# Antibody Fv variants against a bacterial BrnT family toxin

Target sequence: MELVFEWDPEKERENIEKHGVDFEAAERIFFDYCRMERYDDDSSEDEDRWQTMGEFDDVLFVVFTERGNAIRIISARIAEPFERRIYYGNSETHGWQRVNP

Starting Fv, numbered sequentially along each chain: VH: EVQLQQSGPELVKPGASVKMSCKASGYTFTDYRIHWVKQKPGQGLEWIGFINTESGKTKYNEKFKGKATLTSDKSSSTAYMELSSLTSKDSAVYYCARSDIFGSEMDYWGQGTTLTVSS VL: DVLMTQTPLSLPVSLGDQASISCRSSQSSILKVARQGLEWYLQKPGQSPKLLIYKVSNRFSGVPDRFSGSGSGTDFTLKISRVEAEDLGVYYCFQGNRRQKTFGGGTKLEIK

Backbone model:
Amino acid sequence: MELVFEWDPEKERENIEKHGVDFEAAERIFFDYCRMERYDDDSSEDEDRWQTMGEFDDVLFVVFTERGNAIRIISARIAEPFERRIYYGNSETHGWQRVNP
Amino acid sequence: EVQLQQSGPELVKPGASVKMSCKASGYTFTDYRIHWVKQKPGQGLEWIGFINTESGKTKYNEKFKGKATLTSDKSSSTAYMELSSLTSKDSAVYYCARSDIFGSEMDYWGQGTTLTVSS
Amino acid sequence: DVLMTQTPLSLPVSLGDQASISCRSSQSSILKVARQGLEWYLQKPGQSPKLLIYKVSNRFSGVPDRFSGSGSGTDFTLKISRVEAEDLGVYYCFQGNRRQKTFGGGTKLEIK
């Protein structure tokens, strides 16, 4: 089954202004074999939100939700140095889990 | 050694409120959330909610909004749950349990507090 | 809200038997994120629940390797390769990867 992605173009424009990352790049990390995921209780108010990290040129940090059959991208940024160390590390820490362990 | 020591049994009348405690020791209190779980006699487990002990932020099962209030005190490493407007349906054992602030797995549990609401 | 349905409700076994307990979520995910919040707990009579398996398949510290968890999507399984007397009690699955976190209804493992 292929993955279907969606997003609000206005949110993408704001995200590019703030973080310099477009949502096409964010979409690409979902195909990173080494991608990590984490449930985000703190930001899950009206809907469930998830965090993921994957590599596309740089390690990106992406927030998403699921709507119907689609992955809805909410925000994307370059990972902070601490987050990059987790991504390249040998063990799952801070709630992060590899999609392909 | 990680321990969660809960307050003793409570016998209360319908319509009253009760506040029970969960005192943590053997770890850094603010690194973990405290969850509360209900178990009626002879029945299964029901998640009530959790409190982030660093920020004080709470999340509740919708079924318990308005019924349960979660608080904590960093200085005493103690979490509290208050149950209001008690009825016989609130009679149960109530557990506290901790989870890592990044997860939901409850690795250590208190011994439980028995609440009996008797008319 | 997500319902977690456990089967069977009661599982009579002889010591040394293999046991298998099923947990099914009423809600699917298009990614494997569900495995991040799926736990198994054992509650022995008169005791508090104890964590056995977290994030679908990881054994908690001190849990014997005869316990294993597996599953994805909506279907999860706890297996015990050779049941011992200390394994008897009620098993609960728990899904914590949603705002509304849910225990399954429980499976009683008992001697037949």

All structures and binding effects described here were computed, and none was measured.

## 1. Heavy-chain F102S with light-chain L31K/R98F

Predicted affinity decreased sharply from the starting design. Heavy-chain F102 had rested against target R38 and H94, light-chain R98 against target D48, and light-chain L31 in a hydrophobic patch formed by target L3, F30, F64 and I71. The variant could not be placed reliably, so its contacts are unknown. Putting a charge into that patch is one plausible cost.

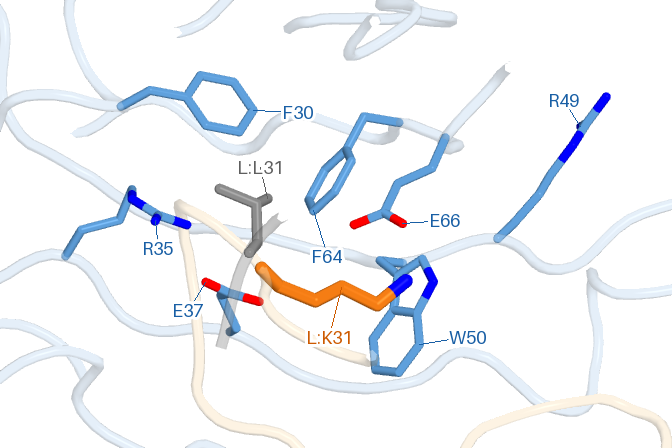
Light-chain L31K near target F30, W50, F64 and E66, with the variant laid onto the earlier pose (old side chain gray, new orange, target blue). Each close-up shows one of several predicted models, with close polar atoms joined by dashes; some don't hold up in repeat predictions, and the text doesn't count them.

## 2. Light-chain K32P/N97F

Predicted binding improved, and this variant became the working design. In CDR-L1, K32 had only grazed target V99, whereas proline settled against it. In CDR-L3, N97 had touched target W50, and phenylalanine reached Y39 as well. Both swaps put nonpolar side chains against nonpolar surfaces, and either could account for the gain.

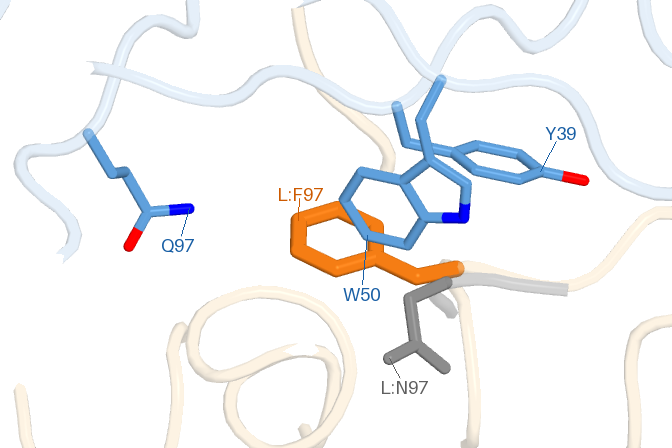
Light-chain N97F beside target Y39, W50 and Q97.

## 3. Heavy-chain G103E with light-chain Q36R

Predicted affinity increased, and both swaps were carried forward. Light-chain Q36 had been making only marginal contact with target Q97. The longer arginine hydrogen-bonded to the backbone of target R98 and V99 and lay against P101. Heavy-chain E103, in CDR-H3, just brushed target G95, where glycine had made no lasting contact. The arginine looked the likelier contributor, though it was not tested alone.

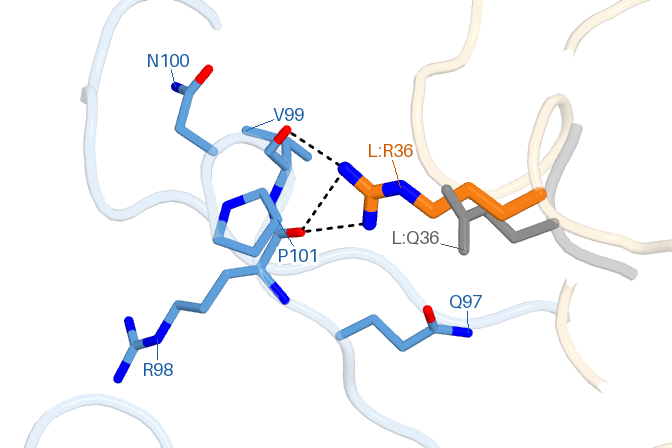
Light-chain Q36R alongside target R98, V99 and P101.

## 4. Light-chain S29R/P32W/R36T

This variant showed a large decrease in predicted affinity. Light-chain R29 replaced the serine's hydrogen bond to target E66 with salt bridges to E37 and E66. However, light-chain W32 and T36 made no lasting contacts, giving up the hold on target R98, V99 and P101. Light-chain V33 also lost its backbone bond to target E37. The new charge pairs apparently could not offset these losses.

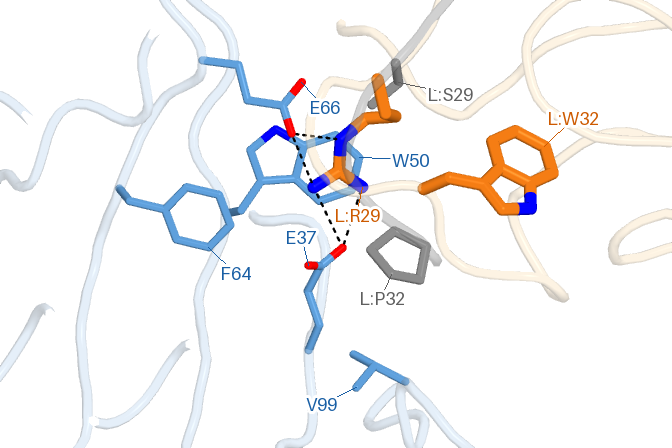
Light-chain S29R/P32W with target E37, W50, E66 and V99.

## 5. Heavy-chain R33Y with light-chain R99K

Predicted binding was greatly reduced. Heavy-chain R33, in CDR-H1, had formed a salt bridge with target D41, which tyrosine scarcely reached. Light-chain R99 had lain along the acidic target loop from S44 to D48. Lysine kept hydrogen bonds with target E45 and D48 but lost that packing and the backbone bond to Y39. Weakening neighbouring contacts together may have been the problem.

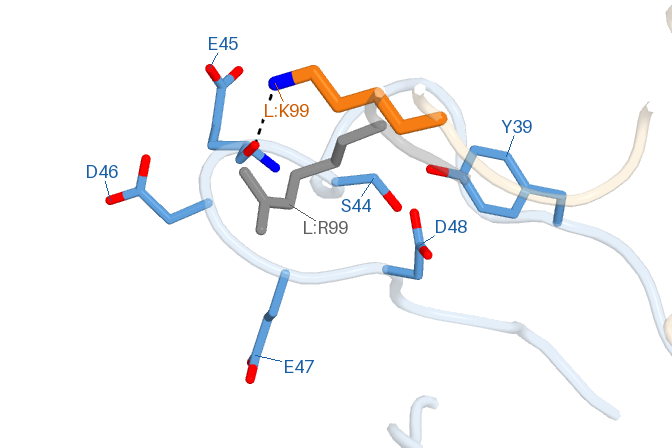
Light-chain R99K beside target Y39 and the S44 to D48 loop.

## 6. Heavy-chain M106L with light-chain F97M/R99K

Predicted binding was essentially unchanged, so the working design stayed as it was. Heavy-chain position 106 had no steady target contact with either residue, and light-chain M97 covered target Y39 and W50 as phenylalanine had. This time light-chain K99 kept both backbone bonds, to target Y39 and D48, and lay along E45 to E47. Lysine here was therefore tolerable in some combinations.

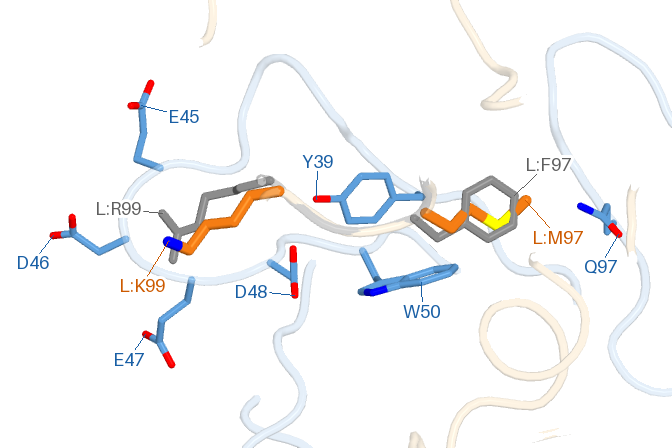
Light-chain F97M/R99K with target Y39, W50 and E45 to D48.

## 7. Heavy-chain N52K with light-chain V33N/K101N

Predicted affinity decreased steeply. Heavy-chain N52, in CDR-H2, had hardly touched target D42, while lysine formed salt bridges with D41 and D42. Light-chain N33 kept the valine's contacts and added hydrogen bonds to target E37 and Q97. Against this, light-chain K101N removed a salt bridge to target D41, and heavy-chain K57 and K59 lost their bonds to the target D42 backbone. Those losses, or the cost of burying a polar amide against target W50, may have outweighed the additions.

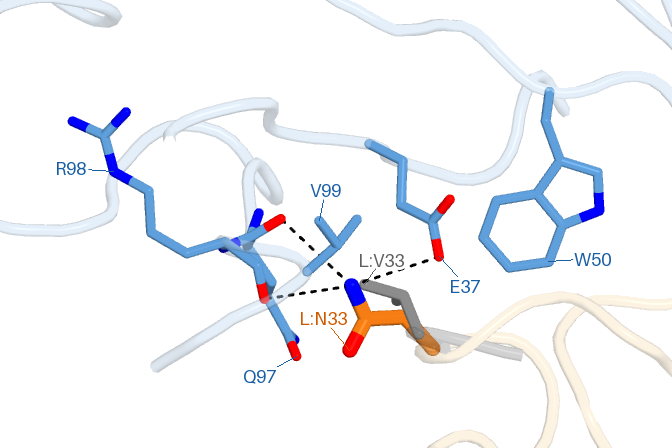
Light-chain V33N among target E37, W50 and Q97.

## 8. Light-chain R36E/R99F

Predicted binding stayed about the same, and neither swap was kept. E36 gave up the arginine's contacts with target R98, V99 and P101. Light-chain F99 lost the side-chain hydrogen bonds to target E45 and D46 but preserved the packing along that loop and the backbone bonds to Y39 and D48. Position 99 thus seemed to depend more on backbone placement and packing than on charge. The contacts did not clearly explain why losing light-chain R36 was tolerated.

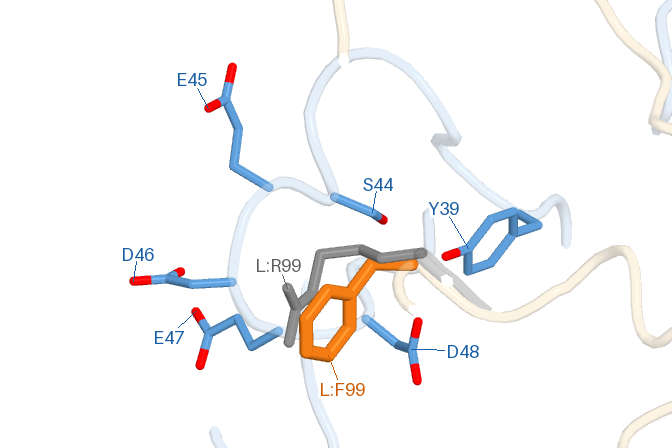
Light-chain R99F beside target Y39 and S44 to D48.

## 9. Light-chain S29K/P32L

The pair greatly reduced predicted binding. K29 lost the serine's hydrogen bond to target E66 and made no lasting contact. Light-chain L32 lay against target F64 and I71, rather than V99 as proline had, and light-chain I30 lost its hold on target E66. This suggested that CDR-L1 had shifted out of register, possibly because proline no longer constrained it.

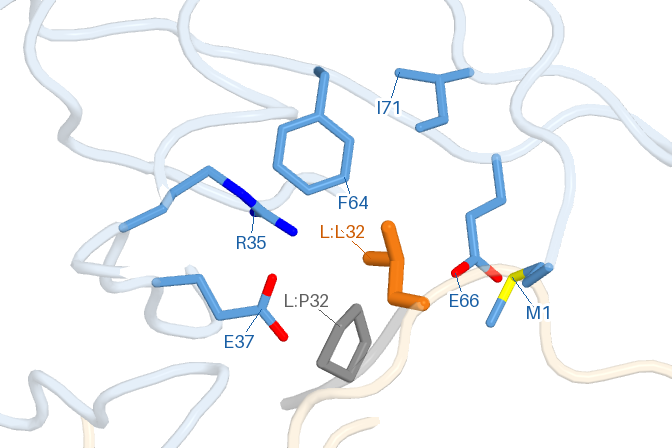
Light-chain P32L near target F64, E66 and I71, with the old binder laid onto the new pose.

## 10. Heavy-chain R33Y with light-chain R36N

Predicted affinity decreased. Heavy-chain Y33 traded the salt bridge with target D41 for a hydrogen bond to D42 while still lying against D41. Light-chain N36 made none of the arginine's contacts with target R98, V99 and P101, and heavy-chain K59 lost its salt bridge to target E45. The cost could not be assigned to one swap.

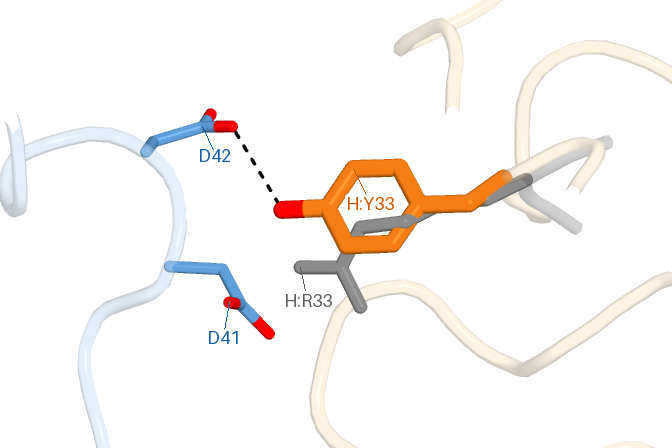
Heavy-chain R33Y beside target D41 and D42.

## 11. Light-chain I30R/L31Q/R36G

Predicted binding was much reduced. In the working design, light-chain I30 lay against target E66, N69 and I71, with a backbone bond to E66, while light-chain L31 sat against target W50, F64 and E66. In the variant, R30 made no lasting contact, Q31 kept only a hydrogen bond to target E66, and G36 just skimmed target Q97. Polar side chains appeared to be poor substitutes on this largely hydrophobic surface.

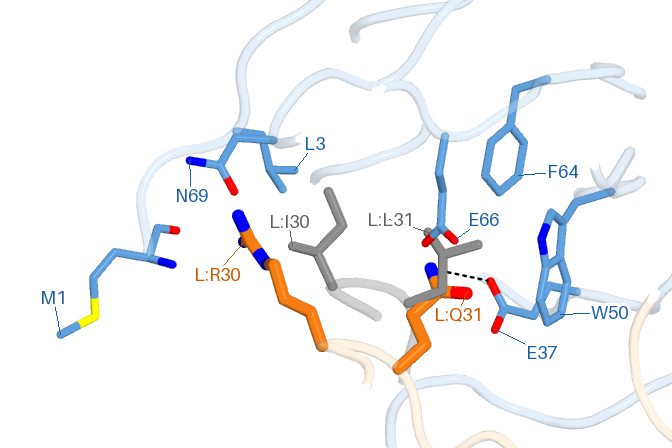
Light-chain I30R/L31Q with target W50, F64, E66 and N69.

## 12. Light-chain I30F/L31R/F97I

These swaps brought a large decrease in predicted affinity. Light-chain I97 still met target Y39 and W50, but F30 retained only a slight touch on target E66. Light-chain R31 kept the leucine's neighbours and formed salt bridges with target E37 and E66, yet also came close to the like charge of target R35. Repulsion, charge burial and a poorly fitting phenylalanine could all have contributed.

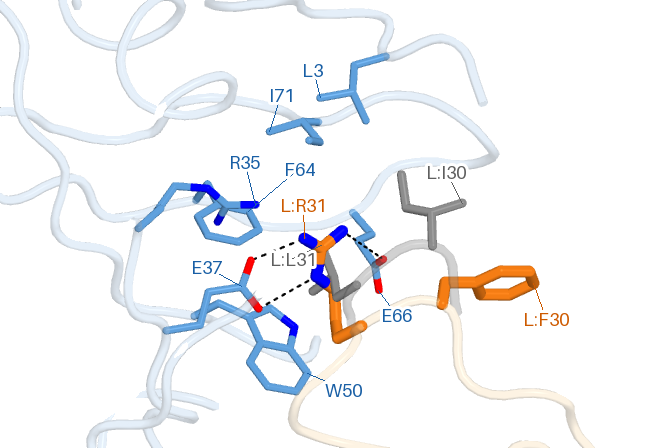
Light-chain I30F/L31R with target R35, E37, F64 and E66.

## 13. Heavy-chain R33Y/I101P with light-chain F97M

Predicted binding improved, and all three swaps entered the working design. Heavy-chain Y33 gave up the salt bridge and only grazed target D41 and D42, while light-chain M97 retained target Y39 and W50. Heavy-chain P101, like the isoleucine, made no steady contact, but heavy-chain F102 exchanged target H94 for D40, and heavy-chain E103 settled against target G95. Proline may have reshaped CDR-H3 favorably, though no variant isolated it.

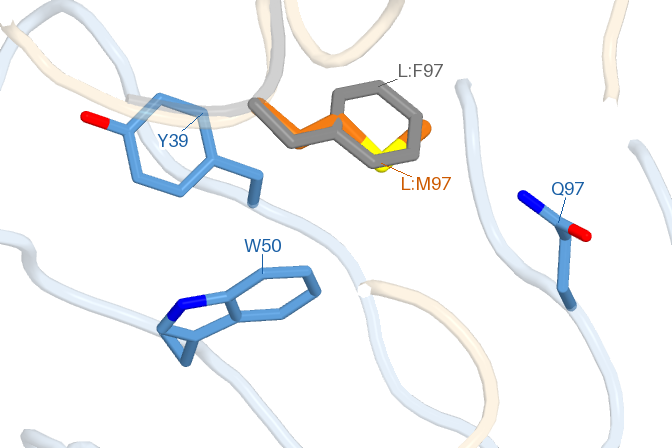
Light-chain F97M beside target Y39, W50 and Q97.

## 14. Light-chain L31V/K55T

Predicted affinity decreased substantially. V31 touched the same target residues as leucine, W50, F64 and E66, while light-chain T55, in CDR-L2, lost most of the lysine's contact with target Q97. The shorter valine may have filled its site less well, but these modest contact changes did not explain so large a drop.

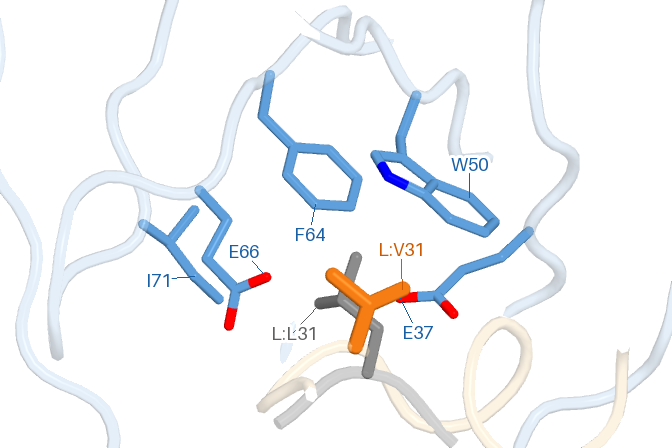
Light-chain L31V against target W50, F64 and E66.

## 15. Light-chain L31R/V33T/M97F

Predicted binding was strongly reduced. Light-chain R31 again paired with target E37 and E66 while approaching target R35. Light-chain T33 hydrogen-bonded to target E37 but lost the valine's backbone bond there and its contacts with W50 and Q97. Light-chain F97 reached only target Y39. Reduced cover of target W50 probably added to the cost of the charge at position 31.

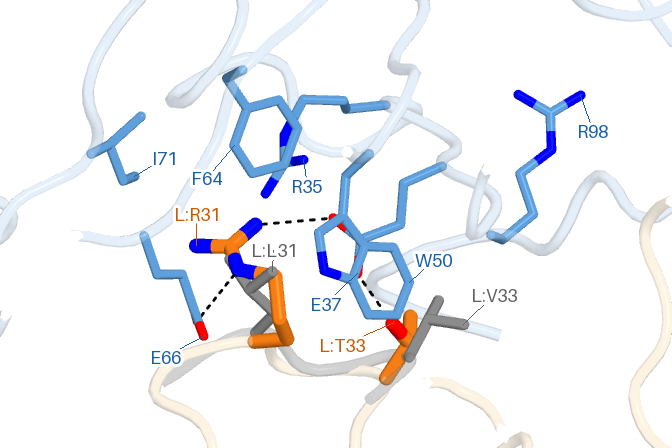
Light-chain L31R/V33T with target R35, E37, W50 and E66.

## The final design and what the target favors

Variant 13 was the best overall, with a confidently modelled interface and predicted affinity far above the start. It carried heavy-chain R33Y/I101P/G103E and light-chain K32P/Q36R/N97M.

Final sequence: VH: EVQLQQSGPELVKPGASVKMSCKASGYTFTDYYIHWVKQKPGQGLEWIGFINTESGKTKYNEKFKGKATLTSDKSSSTAYMELSSLTSKDSAVYYCARSDPFESEMDYWGQGTTLTVSS VL: DVLMTQTPLSLPVSLGDQASISCRSSQSSILPVARRGLEWYLQKPGQSPKLLIYKVSNRFSGVPDRFSGSGSGTDFTLKISRVEAEDLGVYYCFQGMRRQKTFGGGTKLEIK

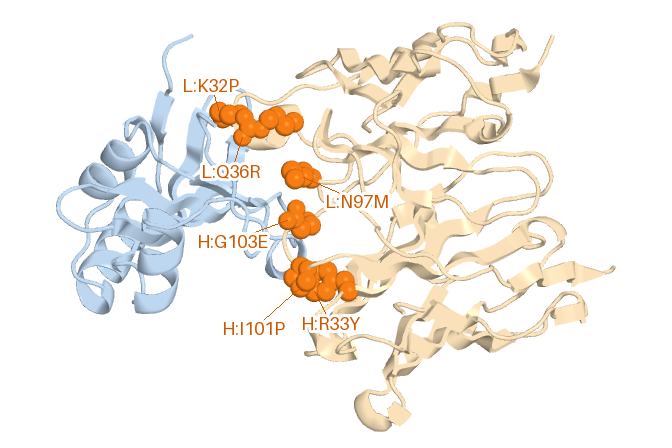
The final complex, with the target pale blue, the binder pale orange and side chains that differ from the start as orange spheres.

The predictions favor a closely fitted, largely nonpolar CDR-L1: light-chain I30 and L31 over target E66, F64 and W50, P32 against target V99, and V33 against target E37 and W50. Light-chain S29 supplies a small hydrogen-bonding partner for target E66. Every variant that replaced one of these had much lower predicted affinity, although each carried several swaps. Light-chain position 97 suits methionine or phenylalanine against target Y39 and W50.

The acidic target stretch from D41 to D48 is held by heavy-chain K57 and K59 and light-chain R99 and K101, with heavy-chain F50 and F102 adding aromatic contact at target D41 and R38. At light-chain 99, the predictions favor a large side chain that preserves the backbone bonds to target Y39 and D48, and it need not be charged. Arginine at light-chain 36 usefully reaches the target's C-terminal backbone, but neither it nor heavy-chain R33 was indispensable.

The predictions argue against long basic side chains at light-chain 29 to 31, even when they form salt bridges with target E37 and E66, and against trading nonpolar cover of target W50 and F64 for extra polar contacts.